Sequence changes in a nanobody against a GNAT family N-acetyltransferase

The target was a GNAT family N-acetyltransferase from Alphaproteobacteria, and the sequence used may be a single domain of the full protein. Enzymes of this family transfer an acetyl group from acetyl-coenzyme A to an acceptor molecule. The binder was a nanobody of 118 residues. All structures and outcomes reported here were computed, not measured; they are likely, but remain unverified.

Target sequence: MEETLKTERLVLRQPVITDAARMSQLLTDMDIVRMTCTIPYPYVPLAAEFWIMQHAACRRLGTSYGYAITKDGGEIMGVMDLFTNADGDREVGYWLGRPYWGNGYITEAAQAVIEEGFRTFDIDYIDAGYFYDNPASGRVLEKLGFERKDMGSNLYSVARGERAAGIELRLPRPATIKPIITEGQDARQAASTA

Starting nanobody sequence: EVQLVESGGGLVQPGGSLRLSCAASDYSLSDYGLGWYRQAPGKGREFVAAITIDGQTLYADSVKGRFTISRDNSKNTVYLQMNSLRAEDTAVYYCAASSSRSLFFDYWGQGTQVTVSS

Computed backbone of the complex, before any changes:
């Protein structure tokens, strides 16, 4: 995976320690963290610092490839991660700060990371998931071509402290991935399976 | 299924030292980030220290320079060396483990009491 990915409007770069304060600020929003499996509430700066350090180790080991979503390499807006799930398959997980919602940024970032993932790895598919009560994430994943794997699942959310109904999906390796750059797309957060 | 067990807590005078240990019986810790948290009576759980899967360390400002986290993967154990102890270090200390894909600690021990009193 390239260390930096560029899109029409975004620069996807490596997370750095100086991102931690902005990450913790954006992740004080329960509407974001409750839609993830692994982000706790409240998310404090030391948790963000630890994640950034741990991610660097996981990238070296080839188990996770996370990107800070930025407009120009500057202030972090959110995270797009291609990680290895419990089944050993590649999976996307992401979140976007509330000030940046409604611009299609998650779809644009996900397209770039998914294309790079298929270019880099000899894999037949990429997995994703979202909580049933997050239909905006469902629309993003459907626009990207993800198909449901089953009727549903019961996913644990650290922020909620409970299991909630979730949907797990799979994107088969395409011959070509069309760019999905559209205005007005609601790019809220998605859940990743634990 | 991962069971974390802390040991080494006790009563110590101000300025003294203690070494906490935490071991797992069911699972190899080599693929986990490891950490220590503490909770004083009537307070929330507070981050103390953490160590990544590749050995990088992070400390709360209140303990930096006095506490040292380390890991020994061959013994499946994480340690917290606590020096220059103060009354405000009195708490139950919890060991924690974070899987490589987690943004937080997934597994927690039952805790060991540390009391700093003259």
């Amino acid at each position: 995976m390239e260390e930096t990915l560029k899109t029409e409007r975004l620069v996807l770069r490596q997370p750095v320690i100086t991102d931690a304060a902005r990450m913790s600020q954006l992740l004080t929003d329960m509407d974001i963290v409750r839609m993830t499996c692994t982000i706790p509430y409240p998310y404090v700066p030391l948790a963000a610092e630890f994640w950034i350090m741990q991610h660097a180790a996981c990238r070296r080991l080839g188990t996770s490839y996370g990107y800070a979503i930025t407009k120009d390499g500057g202030e972090i807006m959110g995270v797009m991660d291609l990680f290895t799930n419990a089944d050993g398959d590649r999976e996307v997980g992401y979140w976007l700060g509330r000030p940046y919602w409604g611009n299609g940024y998650i779809t644009e970032a996900a397209q770039a990371v998914i294309e790079e993932g298929f270019r880099t790895f000899d894999i037949d598919y990429i997995d994703a998931g979202y909580f049933y009560d997050n239909p905006a994430s469902g629309r993003v994943l459907e626009k990207l071509g993800f198909e449901r794997k089953d009727m549903g699942s019961n996913l644990y959310s650290v922020a909620r402290g409970e299991r909630a109904a979730g949907i797990e999906l799979r994107l088969p390796r395409p011959a070509t991935i069309k760019p999905i750059i559209t205005e007005g797309q609601d790019a809220r957060q998605a859940a990743s399976t634990a | 299924e991962v069971q974390l067990v802390e040991s080494g807590g006790g009563l110590v005078q101000p300025g003294g030292s203690l070494r906490l240990s935490c071991a797992a019986s069911d699972y190899s810790l080599s693929d986990y980030g490891l950490g220590w948290y503490r909770q004083a009576p009537g307070k929330g759980r507070e981050f103390v220290a953490a160590i990544t899967i590749d050995g990088q360390t992070l400390y709360a400002d209140s303990v930096k320079g006095r506490f040292t986290i380390s890991r020994d993967n061959s013994k499946n154990t994480v340690y917290l060396q606590m020096n220059s102890l103060r009354a405000e270090d009195t708490a139950v200390y919890y060991c924690a483990a974070s899987s490589s894909r987690s943004l937080f600690f997934d597994y927690w021990g039952q805790g060991t009491q540390v009391t700093v009193s003259s």

Residues were numbered sequentially along each chain, so nanobody positions do not follow an antibody numbering scheme. The site on the target was mostly helical and largely nonpolar. Its helices supplied Leu46, Ala47, Glu49, Phe50, Trp51, Met53, Gln54, Ala57, Cys58, Arg60 and Leu61, loops added Thr38, Ile39, Pro40, Tyr43 and Thr63, and Phe83 and Trp95 came from strands. In the starting model, the nanobody's second binding loop (CDR2) covered the helix around target Phe50, with binder Leu58 lying among Leu46, Glu49, Phe50 and Met53. Binder Asp54 formed a salt bridge with target Arg60. The third loop (CDR3) reached target Ile39, Pro40, Phe50, Trp51, Cys58 and Phe83. Framework residue Phe47 of the binder rested against target Leu46. The starting design served as the first incumbent, and each mutant was compared with the incumbent of its time.

The first mutant combined two neighboring CDR2 edits, Thr52 to Asp and Ile53 to Met, and the reading was a probable loss in affinity. The incumbent was kept. Thr52 had been in contact with target Phe50 and Met53; Asp52 kept Phe50 but exchanged Met53 for Gln54. Met53 of the binder still covered Gln54 and Leu61 and added Ala57 and Cys58, but the backbone hydrogen bond from position 53 to Gln54 was gone. A hydrogen bond from binder Ser98 to Gln54 appeared. A negative charge set against nonpolar Phe50 may have been unfavorable, though the two edits could not be separated.

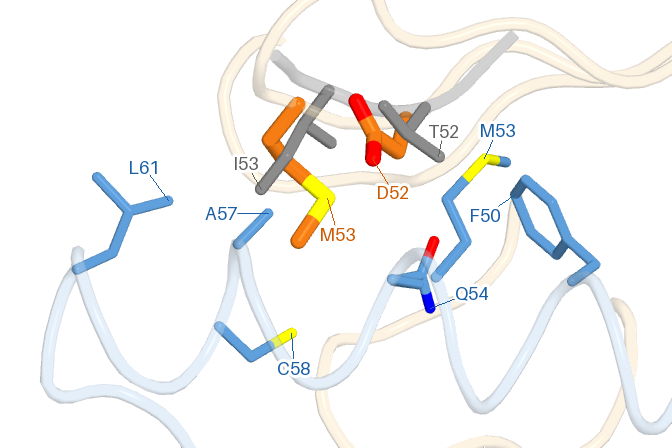
Close-up of Thr52 to Asp and Ile53 to Met, with the old side chains in gray, the new ones in orange and target residues, including Phe50, Met53, Gln54 and Leu61, in blue. Each close-up shows one of several predicted models, with close polar atoms joined by dashes; the description keeps to bonds found in a majority of the models.

Next, two CDR3 edits were paired. Against the target, the Ser98 to Arg, Phe104 to Tyr form was predicted to perform worse than the incumbent, which stayed in place. Ser98 had made only marginal contact with target Phe50 and Gln54, and Arg98 lay firmly against both. Phe104 had covered Pro40, and Tyr104 extended that contact to Thr38, Tyr43 and Ala47. Both new side chains therefore touched more of the target, and the contacts did not explain the predicted loss.

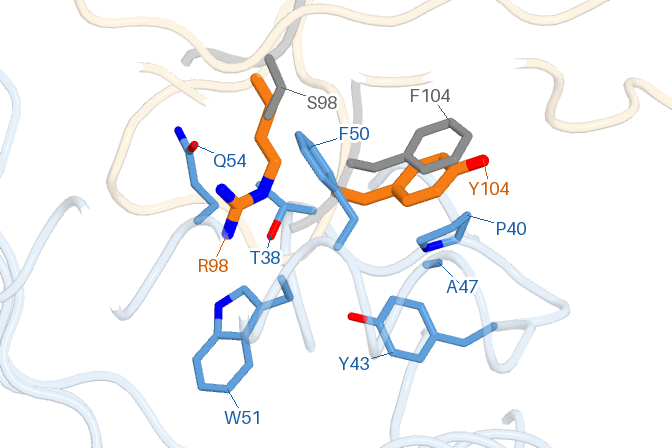
Close-up of Ser98 to Arg and Phe104 to Tyr, with target residues including Thr38, Pro40, Tyr43, Phe50 and Gln54.

The following mutant carried one edit in each of two loops. Modeling suggested that, upon Leu58 to Asp in CDR2 and Arg101 to Lys in CDR3, the binder lost a large part of its affinity for the target. Neither edit was carried forward. Leu58 had been enclosed by target Leu46, Glu49, Phe50 and Met53, and Arg101 had lain against Phe83. The model gave no trustworthy placement for either replacement. Asp58 would put a negative charge among nonpolar side chains and near the like-charged Glu49, which probably contributed to the loss. The share due to Lys101 could not be isolated.

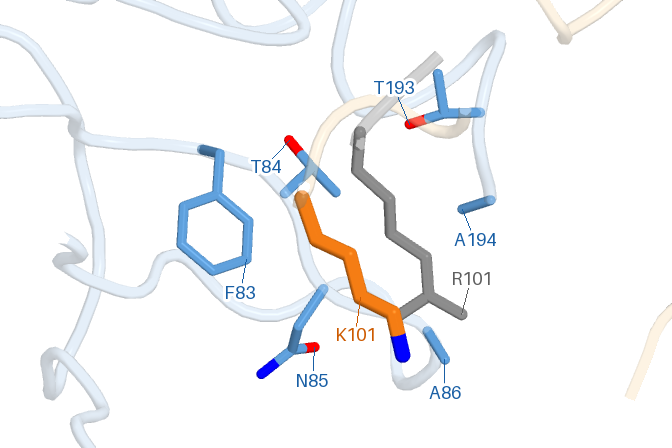
Close-up of Arg101 to Lys, with target residues including Phe83, Thr84, Asn85 and Ala86.

In CDR2 again, a mutant paired Thr52 to Gln with Leu58 to Val, and the reading was a probable and large loss in affinity. The incumbent did not change. Thr52 had touched target Phe50 and Met53, beside the more extensive contacts of Leu58 with Leu46, Glu49, Phe50 and Met53. No reliable pose was obtained for Gln52 or Val58. Valine is smaller than leucine and probably filled the space around position 58 less completely, but the larger, more polar Gln52 may have mattered as well.

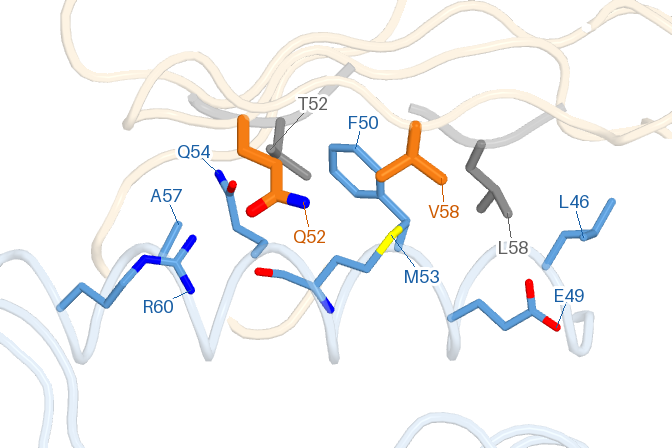
Close-up of Thr52 to Gln and Leu58 to Val, with target residues including Leu46, Glu49, Phe50, Met53 and Gln54.

Two aromatic replacements were then modeled together. Against the target, the Leu58 to Tyr, Phe105 to Trp form was predicted to perform worse than the incumbent, and neither edit was retained. Tyr58 kept the contacts of Leu58 with target Phe50 and Met53 but gave up those with Leu46 and Glu49. In CDR3, Trp105 held on to Phe50 and added Pro40. The bulkier Tyr58 probably suited its surroundings less well than leucine, although the effect of Trp105 was not tested alone.

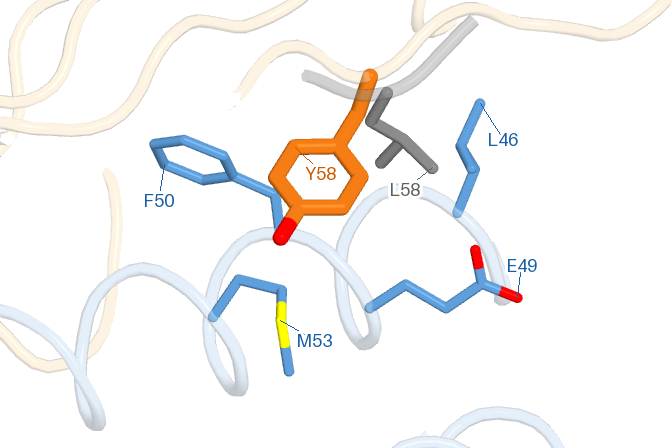
Close-up of Leu58 to Tyr, with target residues Leu46, Glu49, Phe50 and Met53.

Modeling suggested that, upon Ile53 to Val in CDR2 and Ser98 to Pro in CDR3, the binder lost affinity for the target. The incumbent was unchanged. Val53 preserved the backbone hydrogen bond to target Gln54, but its side chain met Ala57 in place of Gln54 and Leu61. Pro98 made only a faint contact with Gln54. The whole pose moved: binder Leu103 came away from target Ile39, while binder Asp106 approached Thr38. The smaller valine probably covered the helix less well, but the shift and the second edit prevented a clean assignment.

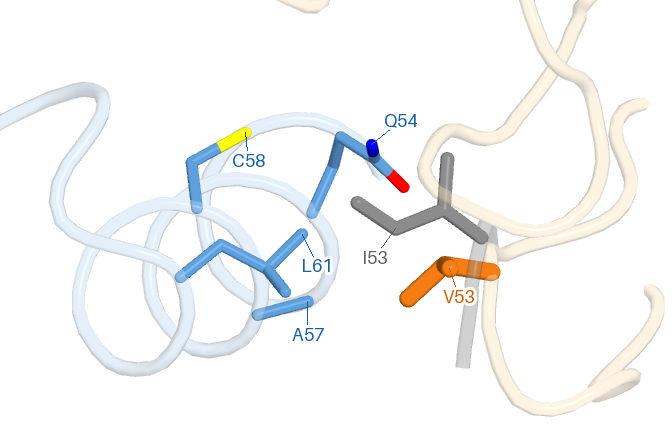
Close-up of Ile53 to Val, with target residues Gln54, Ala57, Cys58 and Leu61.

Position 54 was changed in the next mutant, which joined Asp54 to Trp with Gln56 to Ile, both in CDR2. The reading was a probable and large loss in affinity, and the incumbent stood. Asp54 had touched target Ala57 and formed the salt bridge with Arg60, whereas Gln56 had only grazed Met53. Neither new side chain could be placed with confidence. Tryptophan carries no charge to pair with Arg60, so loss of the salt bridge was a likely cause, with an unknown share from Ile56.

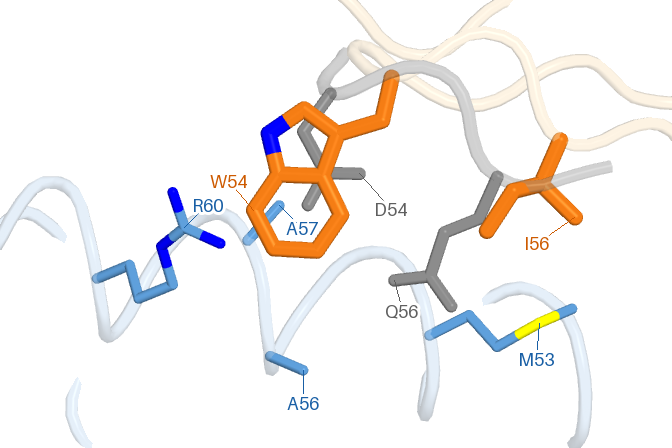
Close-up of Asp54 to Trp and Gln56 to Ile, with target residues Met53, Ala56, Ala57 and Arg60.

Attention then returned to CDR3. Against the target, the Ser100 to Asn, Phe104 to Ile form was predicted to perform on a par with the incumbent, and its edits were not carried forward. Ser100 had contacted only Cys58 of the target. Asn100 kept that contact, added Thr63 and Thr84, and made two hydrogen bonds: one from its side chain to the backbone of Thr63, and one from its own backbone to Ser64. Ile104 stayed against Pro40, as Phe104 had. The new polar contacts brought no predicted net benefit; a cost from replacing the larger phenylalanine may have offset them, but this was not isolated.

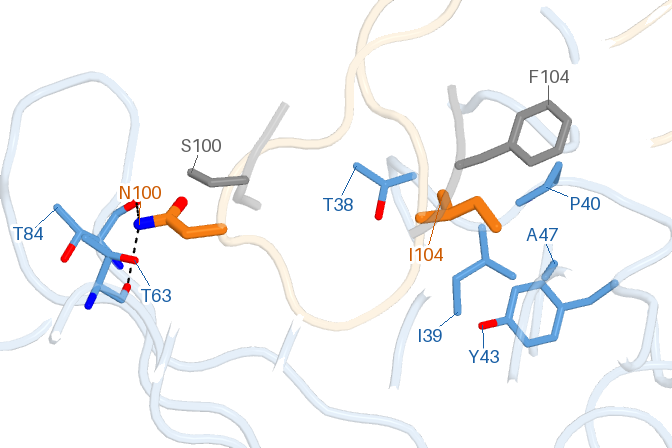
Close-up of Ser100 to Asn and Phe104 to Ile, with target residues including Pro40, Tyr43, Thr63 and Thr84.

Modeling suggested that, upon Ala50 to Ile and Asp54 to Lys, both in CDR2, the binder lost much of its affinity for the target. The incumbent remained. Ala50 had been a small contact against target Phe50, and Asp54 had bridged to Arg60. The model supplied no dependable pose for either new residue. Lys54 would bring a positive charge toward the positive Arg60, so repulsion in place of attraction was a probable contributor. Whether the bulkier Ile50 added to the loss could not be determined.

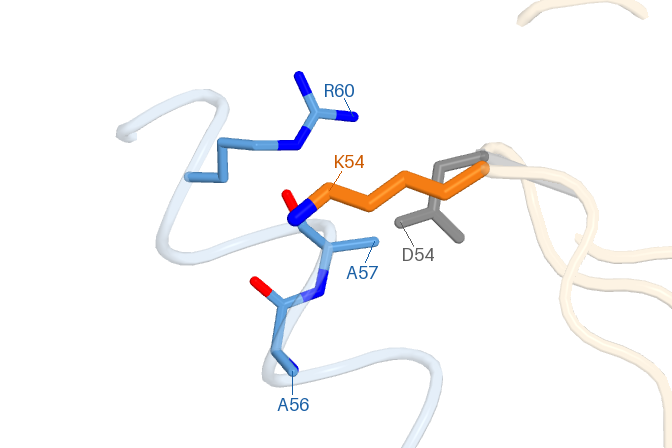
Close-up of Asp54 to Lys, laid onto the pose of the earlier design, with target residues Ala56, Ala57 and Arg60.

A single CDR3 edit, Leu103 to Ile, was read as probably making no real difference to affinity. It was not adopted. Leu103 had lain against target Ile39 and Trp51. Ile103 kept Trp51, gave up Ile39 and gained a backbone hydrogen bond to Tyr43. Isoleucine and leucine are similar in size and polarity, which fits the small predicted effect.

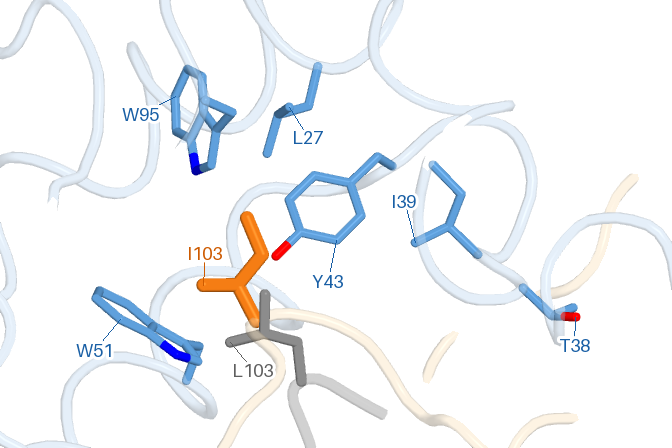
Close-up of Leu103 to Ile, with target residues including Ile39, Tyr43, Trp51 and Trp95.

Two further CDR3 edits were modeled as a pair. Against the target, the Ser98 to Leu, Phe105 to Met form was predicted to perform better than the incumbent and replaced it, so both edits were carried forward. Where Ser98 had made slight contact with target Phe50 and Gln54, Leu98 lay fully against them. Met105 kept the contact of Phe105 with Phe50. The greater nonpolar surface of Leu98 probably helped, although the contribution of Met105 was not separated.

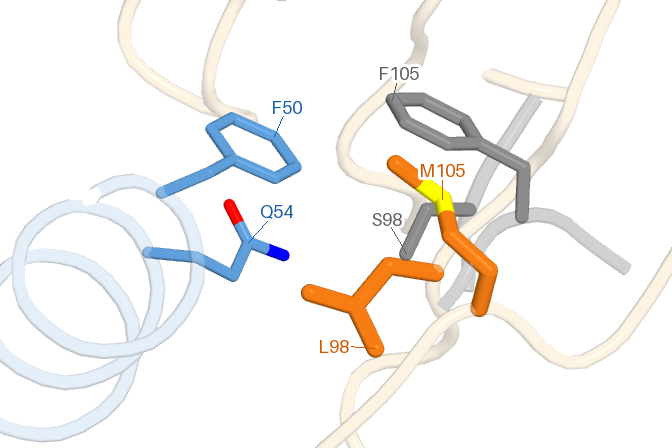
Close-up of Ser98 to Leu and Phe105 to Met, with target residues Phe50 and Gln54.

On this new background, modeling suggested that, upon Leu103 to Tyr, the binder lost affinity for the target. The incumbent, with Leu98 and Met105, was retained. Leu103 had touched only Trp51 in that model. Tyr103 reached Ile39, Tyr43, Trp51 and Trp95 and formed a hydrogen bond with Trp95. The contact picture was richer, so it did not account for the predicted loss.

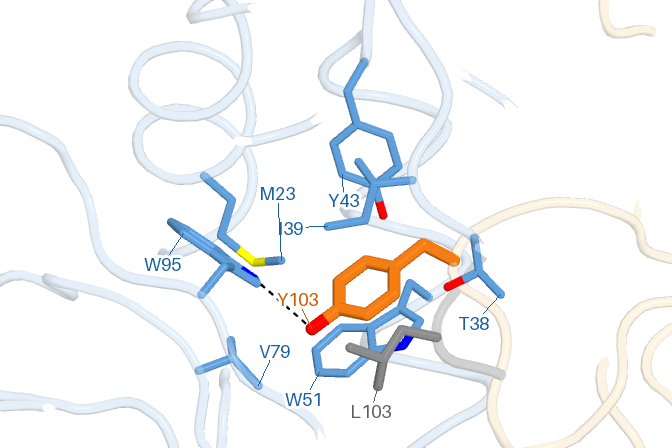
Close-up of Leu103 to Tyr, with target residues including Ile39, Tyr43, Trp51 and Trp95.

In CDR2, Ile53 to His was modeled alone, and the reading was a probable and large loss in affinity. The incumbent was kept. Ile53 had covered target Gln54, Ala57, Cys58 and Leu61. His53 kept the backbone hydrogen bond to Gln54 and the contacts with Ala57 and Leu61, but its side chain no longer met Gln54 or Cys58. Elsewhere, binder Leu98 gained Trp51 and Arg101 gained Thr84, while Asp54 lost Ala57. The more polar histidine was probably a poorer match than isoleucine for this mostly nonpolar patch.

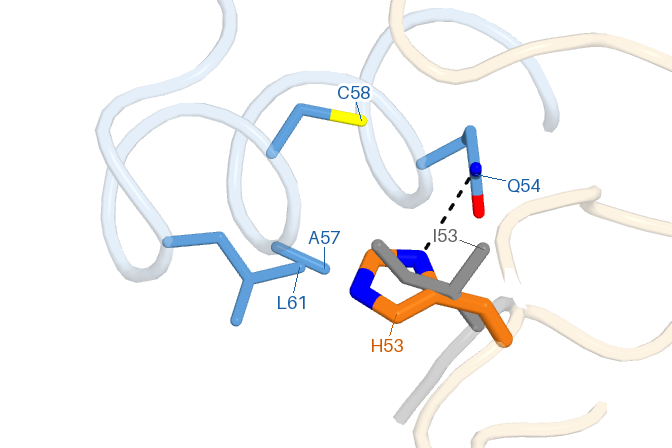
Close-up of Ile53 to His, with target residues Gln54, Ala57, Cys58 and Leu61.

The next mutant joined an edit in CDR2 to one in CDR3. Against the target, the Gln56 to Arg, Leu98 to Gln form was predicted to perform better than the incumbent. It became the new incumbent, with Met105 still present. Gln56 had made slight contact with target Met53 and Arg60; Arg56 settled against Met53. Gln98 kept the contact with Phe50 and gained a backbone hydrogen bond to Gln54. The longer Arg56 and the new hydrogen bond may both have helped, but their shares were not resolved.

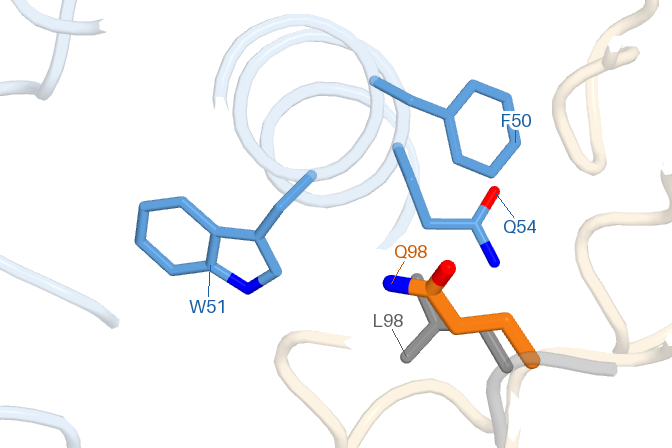
Close-up of Leu98 to Gln, with target residues Phe50, Trp51 and Gln54.

Modeling suggested that, upon Leu34 to Met in the first binding loop (CDR1), the binder lost affinity for the target. The edit was not carried forward. Both Leu34 and Met34 came only slightly into contact with target Phe50, so the interface offered no explanation for the predicted loss.

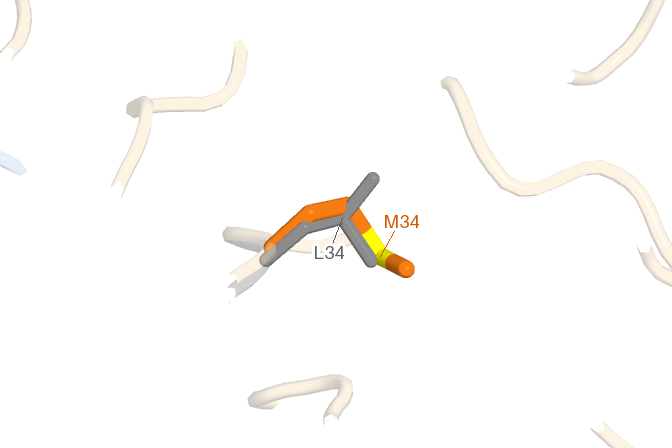
Close-up of Leu34 to Met, with no target residue close enough to be drawn.

Leu103 to Tyr was then modeled on the background containing Arg56, Gln98 and Met105, and the reading was a probable and large gain in affinity. Tyr103 was carried forward in a new incumbent. Leu103 had contacted target Ile39, Tyr43 and Trp51, with a backbone hydrogen bond to Tyr43. Tyr103 kept all of these, added Trp95 by both contact and hydrogen bond, and gained a backbone hydrogen bond to Thr38. Binder Ile53 lost its contact with Leu61. The aromatic, polar tyrosine probably suited a site that offers both rings and hydrogen-bonding partners. The same edit had been predicted to be unfavorable before Arg56 and Gln98 were present, so its benefit appeared to depend on the background.

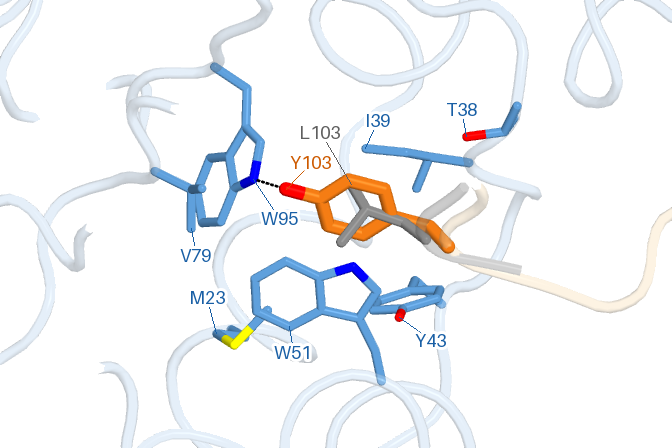
Close-up of Leu103 to Tyr, with target residues including Thr38, Ile39, Tyr43, Trp51 and Trp95.

Against the target, the Thr57 to Val form, a single CDR2 edit, was predicted to perform on a par with the incumbent, which was kept. Both Thr57 and Val57 made only slight contact with target Met53. A side chain so little involved probably had little influence on binding.

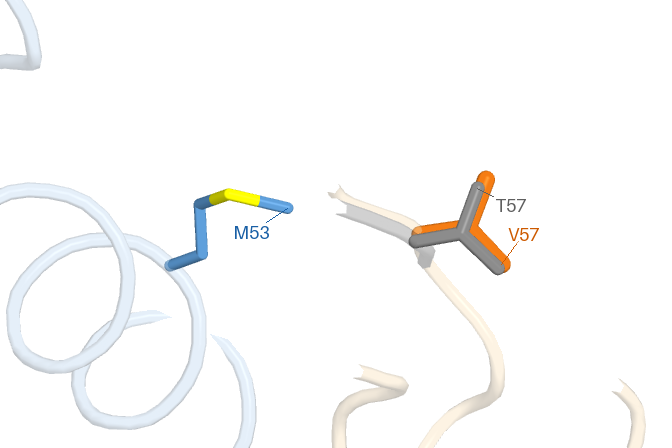
Close-up of Thr57 to Val, with target residue Met53.

The overall best design was therefore the incumbent carrying Arg56, Gln98, Tyr103 and Met105. It was predicted to bind far more strongly than the starting nanobody, and its modeled interface was confident.

Best design sequence: EVQLVESGGGLVQPGGSLRLSCAASDYSLSDYGLGWYRQAPGKGREFVAAITIDGRTLYADSVKGRFTISRDNSKNTVYLQMNSLRAEDTAVYYCAAQSSRSYFMDYWGQGTQVTVSS

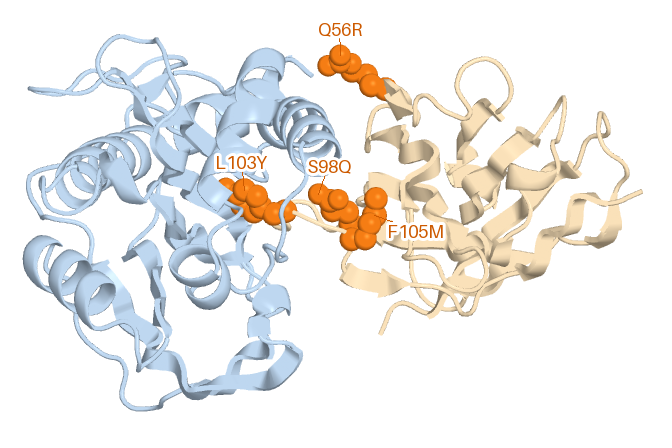
The whole complex, with the target in pale blue, the binder in pale orange and the side chains that differ from the start shown as orange spheres.

Taken together, the predictions favored a binder that covers the nonpolar helix around target Phe50 and Met53, pairs with Arg60 and places an aromatic residue near Trp51 and Trp95. At binder position 58, leucine was favored; aspartate, valine and tyrosine all appeared in weaker mutants, though always with a second edit. Position 53 favored isoleucine. Histidine alone was predicted to be strongly unfavorable there, and methionine and valine also fared worse in pairs. Position 54 favored a negative charge facing Arg60, and both mutants that removed it were much weaker, again with partner edits. Threonine at position 52 and alanine at position 50 were best left alone on the present, confounded evidence.

In CDR3, position 103 favored tyrosine, but only on the background with Arg56 and Gln98; leucine and isoleucine were about equal in the starting design. Position 98 accepted leucine and then glutamine in improved pairs, while arginine and proline appeared in weaker ones, so more contact alone was not a reliable guide. Arg56 and Met105 belonged to improved pairs, but neither was shown to help by itself. Position 57 tolerated valine, whereas Leu34 was better kept despite its slight contact with the target. The main things to avoid were charge or added polarity against the nonpolar helix, a poorly sized side chain at position 58 and loss of the negative charge opposite Arg60.